# Side-chain substitutions in a minibinder against a Bacteroidales nucleotidyltransferase

The target is a nucleotidyltransferase family protein from Bacteroidales.

Target sequence: MQTEEILEKLREYKAERGDAYGIETLGLFGSCARGEQLPDSDIDVCVKMKTPSFFSMAGIQNELEELFKCKVDLISLGAIMRPLFKKNLERDAVYV

Starting minibinder: SRRELAEEALRKVEKVKKEVEEDEEIGEVQRKDELQLTKMVHQFFEYVKNNPDLTKKEIAKAARIFKNQAKPMPEKIDELITKVLDDFLKKL

Co-folded model of the target and the binder:
Amino acid sequence: MQTEEILEKLREYKAERGDAYGIETLGLFGSCARGEQLPDSDIDVCVKMKTPSFFSMAGIQNELEELFKCKVDLISLGAIMRPLFKKNLERDAVYV
Amino acid sequence: SRRELAEEALRKVEKVKKEVEEDEEIGEVQRKDELQLTKMVHQFFEYVKNNPDLTKKEIAKAARIFKNQAKPMPEKIDELITKVLDDFLKKL
């Protein structure tokens, strides 16, 4: 799946489901954002919610994996973020 | 019961929060991050306590997401919080 197709699907997802989870920010990062993905690459997604919740994260991840039919690595933009992922987000992220 | 297990876990999370607040060897940025972690874990157990219809599978997935997000946390706080989660999941 090409980067633009992934971004369009994320944009539609945010429009349709964003209010249910309180999504403020949704973005693509990693290889898919750089256009370097392989056919079996994971899709790296970042999200910021009004009220962060591990259960909402689980729900979003499940829905995105169903949408893309592949593994989705969902990262919260909250205060608890891996230093490596934060650096990657600043470099790569494309927000919808 | 699950409610009682969640209440026990909440008491353990509060102890971890106090240890973070009282730790004189961490900087203010690290303390803020660690307190936010304890807040999110507290919210996790509050949600479990208040939502008895959750399946064991749903609870376990949410716990796995926490562990993945916390991976570069300082070893001390990561060990304390992971133990609280793992002990809870074992009894669930």

Every structure and binding effect described here is a computed prediction rather than a measurement.

## D33S+F44R+A62P

In the binder's second helix, D33 grazes target I80 and F44 rests on target F55; in its third, A62 lies against target F54 and F55. The mutant ranks far worse than the parent sequence, meaning the best design so far, and has no reliable placement on the target. Proline may distort helix 3 and arginine may suit F55 poorly, but their effects cannot be separated.

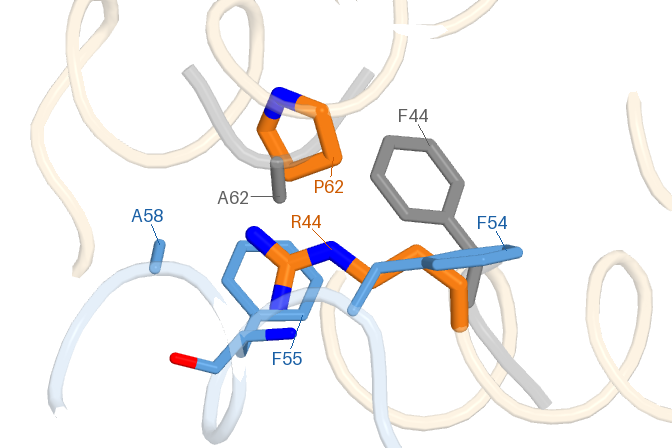
F44R and A62P overlaid on the parent's pose, with old side chains gray, new ones orange and target F54, F55 and A58 blue. Dashes in these pictures mark polar contacts in a single prediction; the text follows the consensus of the predictions, so the two can differ.

## Q36F+K61I+I65H

Q36, in helix 2, contacts target I80. In helix 3, K61 touches target A58 and hydrogen-bonds to N62, while I65 covers target M57 and A58. Replacing all three is expected to reduce affinity sharply. The binding mode becomes uncertain, perhaps because the substitutions remove a hydrogen-bond donor and bring polar histidine to a nonpolar patch.

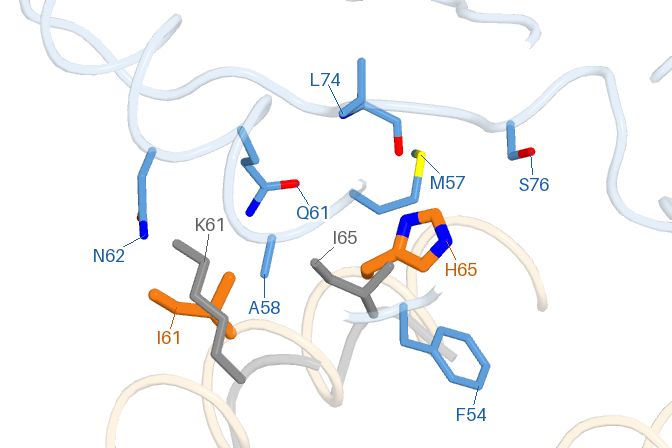
I65H and K61I, with target M57, A58, Q61 and N62.

## M40Q+Y47V+F66Q

M40 and Y47 belong to helix 2, the first meeting target F54 and I80, the second target F55. F66 reaches F54 from helix 3. This mutant ranks far worse and yields no dependable complex. Two polar amides and a short valine probably offer the target's rings too little hydrophobic surface.

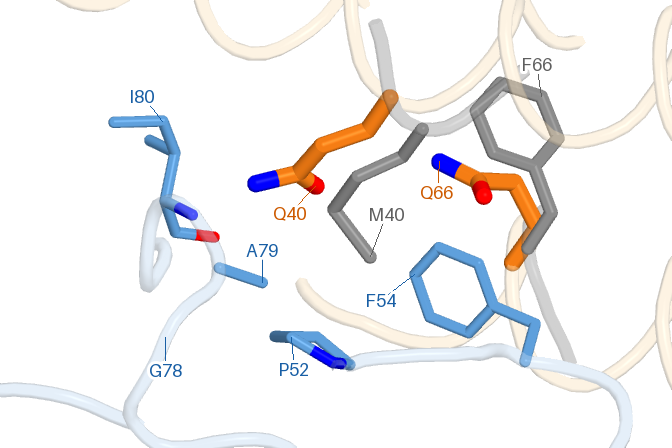
M40Q and F66Q, with target P52, F54 and I80.

## D33E

Binder D33, in marginal contact with target I80, is lengthened by one methylene group. The mutant ranks worse. Since charge is conserved, reach or flexibility may be responsible, although the modelled complex is too uncertain to tell.

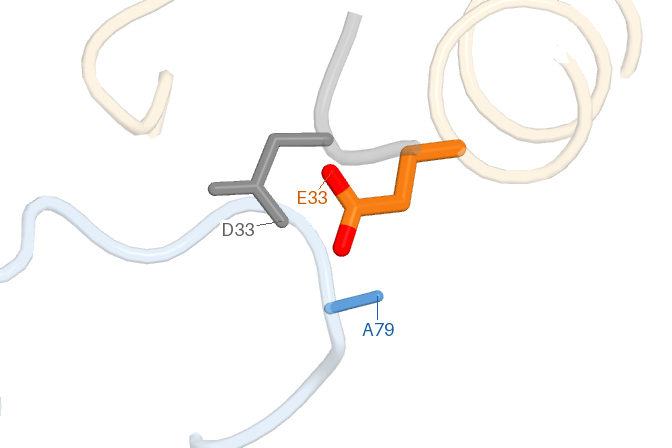
D33E beside target A79.

## Y47M

Methionine replaces binder Y47, which leans on target F55. The substitution is expected to reduce affinity. The new contacts cannot be assigned reliably, but a flexible chain may be a poorer partner for F55 than a broad aromatic ring.

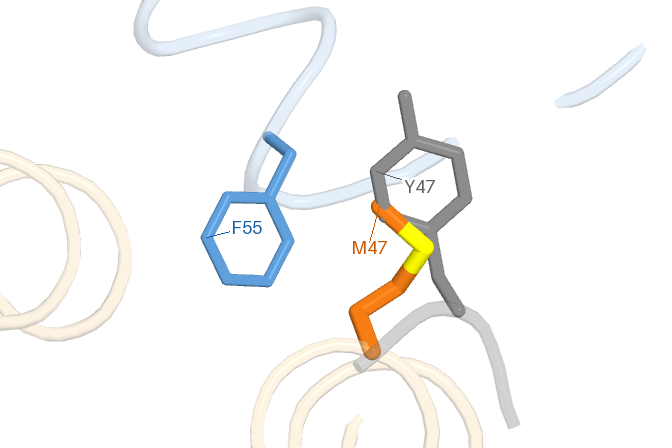
Y47M beside target F55.

## D33T+Q36M+F44Y

All three substitutions fall in helix 2, where D33 brushes target I80, Q36 contacts it more fully and F44 meets target F55. The mutant ranks worse, leaving the starting design as the parent sequence. With no trustworthy arrangement of the chains, the loss cannot be traced to a particular contact.

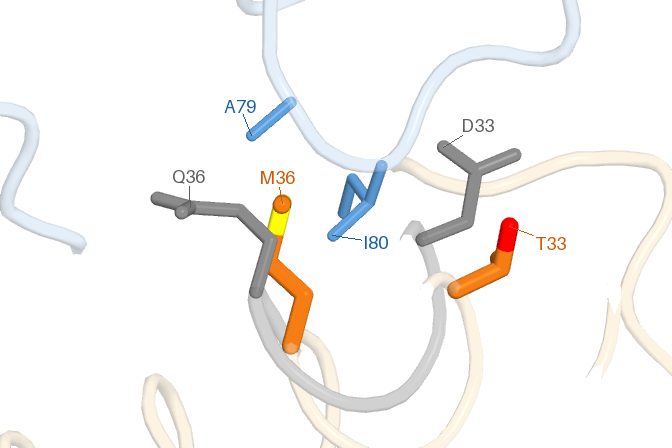
Q36M and D33T, with target A79 and I80.

## A62D

A carboxylate is added at A62, the small helix 3 residue against target F54 and F55. The mutant ranks far better and becomes the parent sequence.

D62 still touches F54, but the binder shifts. Its Q30 reaches target I80, and its D33 hydrogen-bonds to the backbone of target A79 and I80. Meanwhile, binder M40 leaves F54, and F44 and V48 leave F55. Aspartate is an unlikely partner for a phenyl ring, so the benefit probably comes from the repositioning and its new hydrogen bonds.

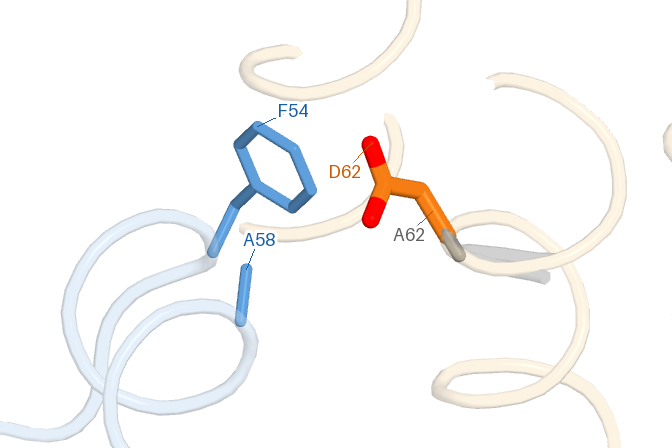
A62D near target F54 and A58, with the old binder overlaid on the new pose.

## D33E in the A62D background

Glutamate again replaces binder D33, which now touches target I80 and bonds to the backbone of A79 and I80. A large reduction in affinity is expected, and no convincing complex emerges. Hydrogen bonds depend closely on distance, and in this background the longer chain may overshoot its partners.

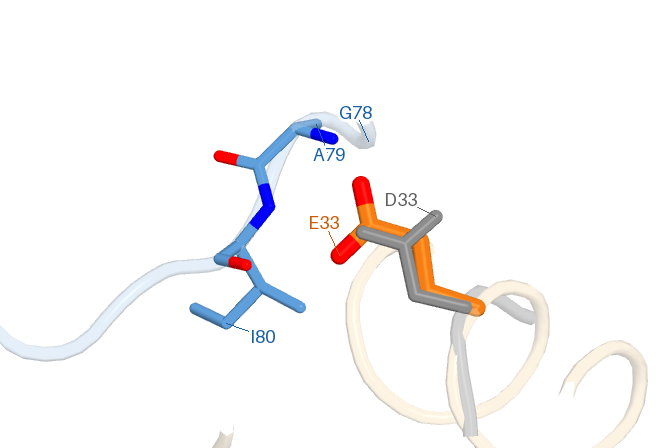
D33E overlaid on the parent's pose, with target G78, A79 and I80.

## I65L

Binder I65, seated against target M57, A58 and Q61, is exchanged for its isomer leucine. The mutant ranks far worse, with its position on the target unresolved. Size and hydrophobicity hardly change, suggesting that the branching pattern matters among these particular neighbors.

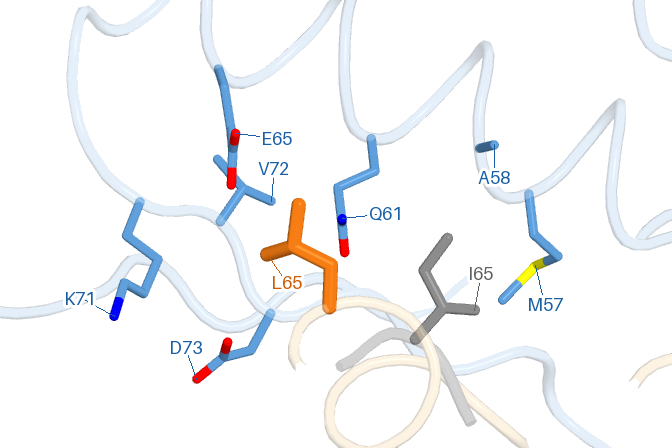
I65L overlaid on the parent's pose, with target M57, A58 and Q61.

## F66L

Leucine replaces F66, the helix 3 ring that meets target F54. This substitution is expected to enhance affinity and is carried forward with A62D.

L66 keeps the F54 contact, and binder Q43 gains one with target F55. Binder R64 loses a hydrogen bond to the backbone of target V72, and binder N68 draws away from target D73. The smaller hydrophobe may let the helices settle more comfortably around the target's rings.

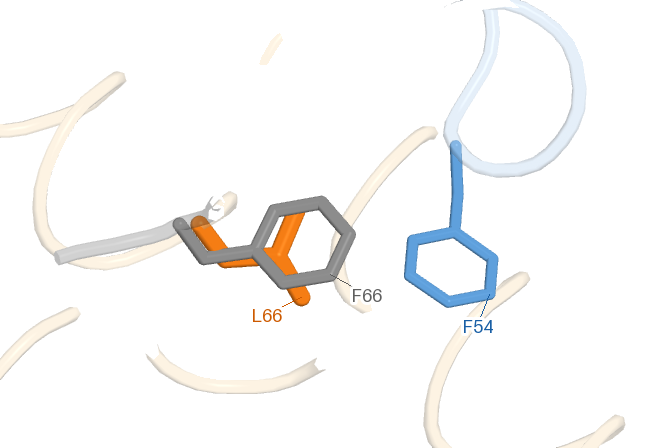
F66L beside target F54.

## Q43F

Q43, in helix 2, hydrogen-bonds to the backbone of target F54 and lies against F55. With phenylalanine there, the mutant ranks far worse. The new ring only skims F55 and cannot make the hydrogen bond, so it apparently gives up a polar anchor for little in return.

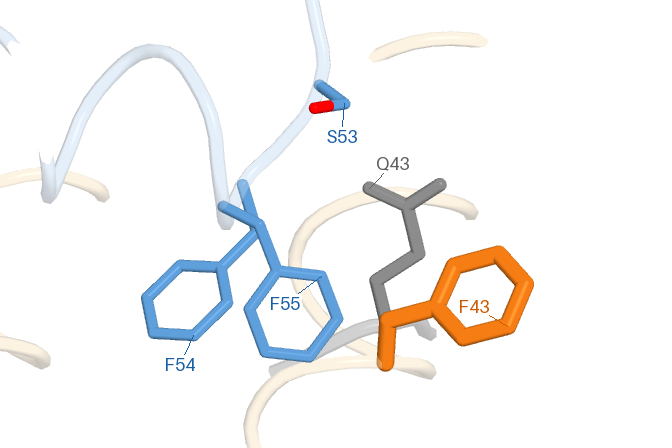
Q43F, with target S53, F54 and F55.

## Q43H

Histidine takes the place of the same glutamine, the partner of target F55 and the F54 backbone. The mutant ranks about level with the parent sequence, which is retained. H43 makes only glancing contact with F54 and F55. Its polarity may suit the site better than phenylalanine, but the contacts do not explain why losing the hydrogen bond costs so little.

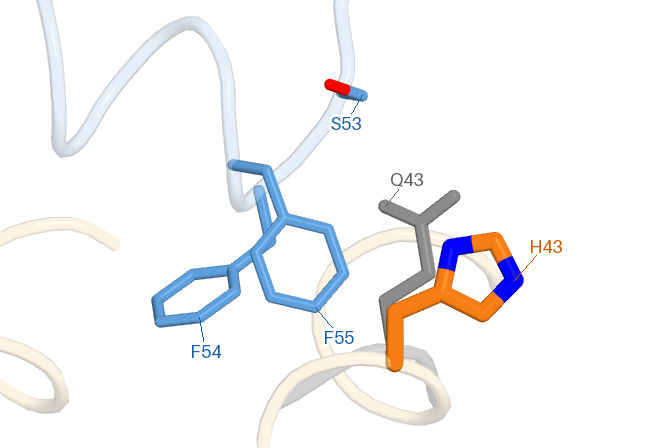
Q43H, with target S53, F54 and F55.

## N68R

Arginine replaces N68, a helix 3 residue just within reach of target D73 and I75. Expected affinity is essentially unchanged, and N68 stays.

R68 forms a salt bridge with target D73, hydrogen-bonds to Q61 and lies along I75. It also approaches the positive charge of target K71, which loses its contact with binder R64. Repulsion and the cost of ordering a long side chain may cancel the gains.

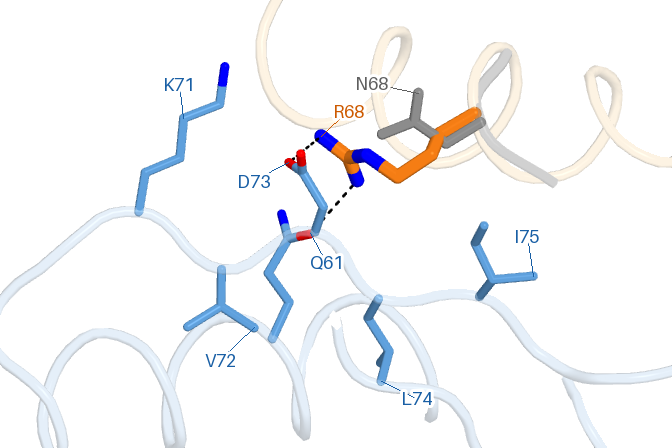
N68R, with target Q61, K71, D73 and I75.

## Q69M

Q69, in helix 3, touches target S76 and hydrogen-bonds to its backbone. Methionine here is expected to reduce affinity greatly. M69 contacts target M57 and S76; elsewhere, binder D78 meets target R82 and binder Q43 leaves target F55. The added contacts probably cannot repay the loss of the bond to S76.

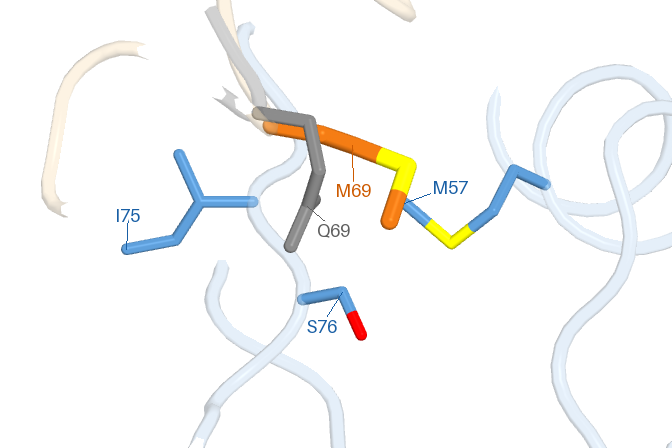
Q69M, with target M57, I75 and S76.

## Q69W

Tryptophan replaces the same amide that bonds to target S76. The mutant ranks worse, so Q69 is kept.

W69 spans target P52, M57 and S76. Binder N68 and P72 gain contact with target I75, and P72 also with M81, while binder Q36 and Q43 part from target P52 and F55, respectively. The larger surface may compensate in part for the missing hydrogen bond.

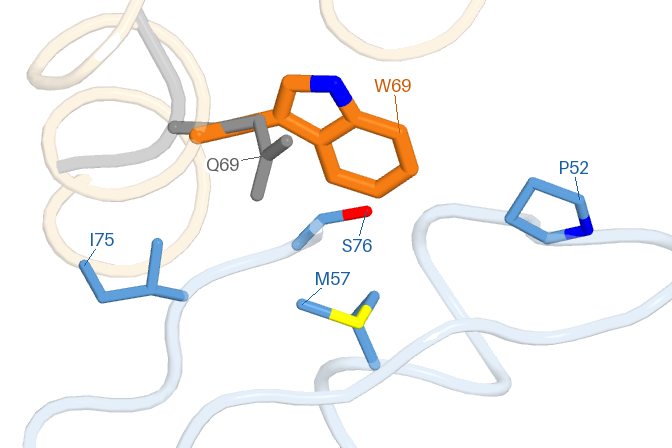
Q69W, with target P52, M57, I75 and S76.

## M73D

Aspartate replaces M73, a binder loop residue whose backbone hydrogen-bonds to target R82. The mutant ranks far worse and cannot be placed with confidence. A backbone bond needs no particular side chain, so that contact alone does not explain the loss. Aspartate may reshape the loop or be costly to desolvate, even with an arginine nearby.

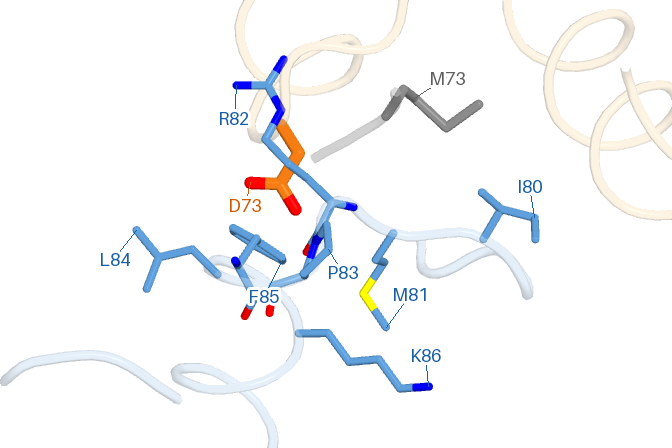
M73D overlaid on the parent's pose, with target I80 through K86.

## D33E in the A62D+F66L background

Binder D33, which here contacts target G78 and I80 and bonds to the backbone of A79 and I80, is changed to glutamate. The mutant ranks better and becomes the parent sequence.

E33 preserves these interactions and also lies against A79. Only F66L distinguishes this background from the one in which D33E ranks far worse. Leucine at 66 plausibly alters the binder's seating enough to accommodate the longer acid.

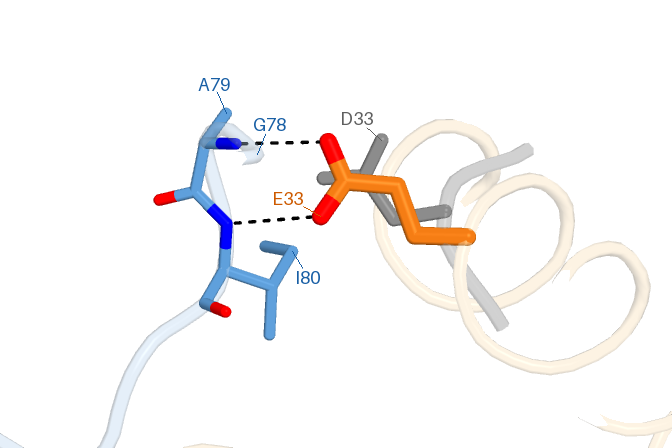
D33E, with target G78, A79 and I80.

## Q43E+I65L+P72V

Binder Q43 engages target F55 and the F54 backbone, and I65 covers target M57, A58 and Q61. P72, at the end of helix 3, touches target F85 and shares a backbone hydrogen bond with R82. Together the substitutions are expected to enhance affinity, and all three are kept.

Those contacts persist, while E43 adds packing against target F54, L65 against target L74 and V72 against target I75. Fuller packing may explain the gain, but no single substitution can be credited. I65L, unfavorable alone in an earlier background, may now fit or may simply be outweighed.

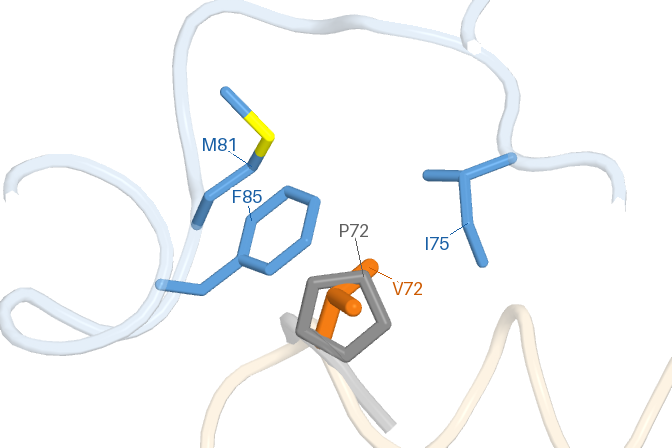
P72V, with target I75, M81 and F85.

## D33E+Q43E+A62D+I65L+F66L+P72V

The best design overall carries these six substitutions. It ranks far better than the start, and its interface is predicted with confidence.

Final sequence: SRRELAEEALRKVEKVKKEVEEDEEIGEVQRKEELQLTKMVHEFFEYVKNNPDLTKKEIAKDARLLKNQAKVMPEKIDELITKVLDDFLKKL

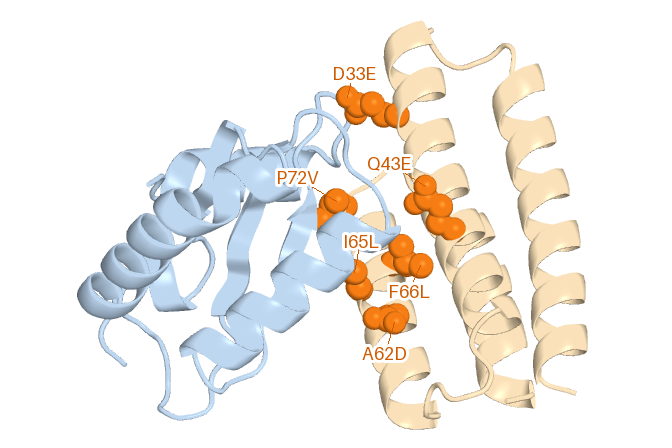
The final complex, with the target pale blue, the binder pale orange and side chains that differ from the start as orange spheres.

## What the predictions favor

Target F54 and F55 call for largely hydrophobic cover, supplied by binder M40, F44, Y47 and L66, with leucine preferred to phenylalanine at 66. Aspartate is strongly favored over alanine at 62, probably for how it positions the binder. Aliphatic residues at 65 and 72 extend the packing across target M57, A58, L74, I75 and F85.

The predictions also favor polar side chains that reach the target's backbone: an acid at 33 for A79 and I80, glutamate or glutamine at 43 for F54, and glutamine at 69 for S76. Histidine is tolerated at 43. The binder's own backbone at 71 to 73 holds target R82, supported by a salt bridge from binder D78.

Substitutions to avoid include phenylalanine at 43, methionine at 47, methionine or tryptophan at 69, and aspartate at 73. Arginine at 68 brings no clear predicted benefit despite its salt bridge. Conservative changes at 33 and 65 need to be judged in each background, because a substitution disfavored in one sequence can belong to a better design in another.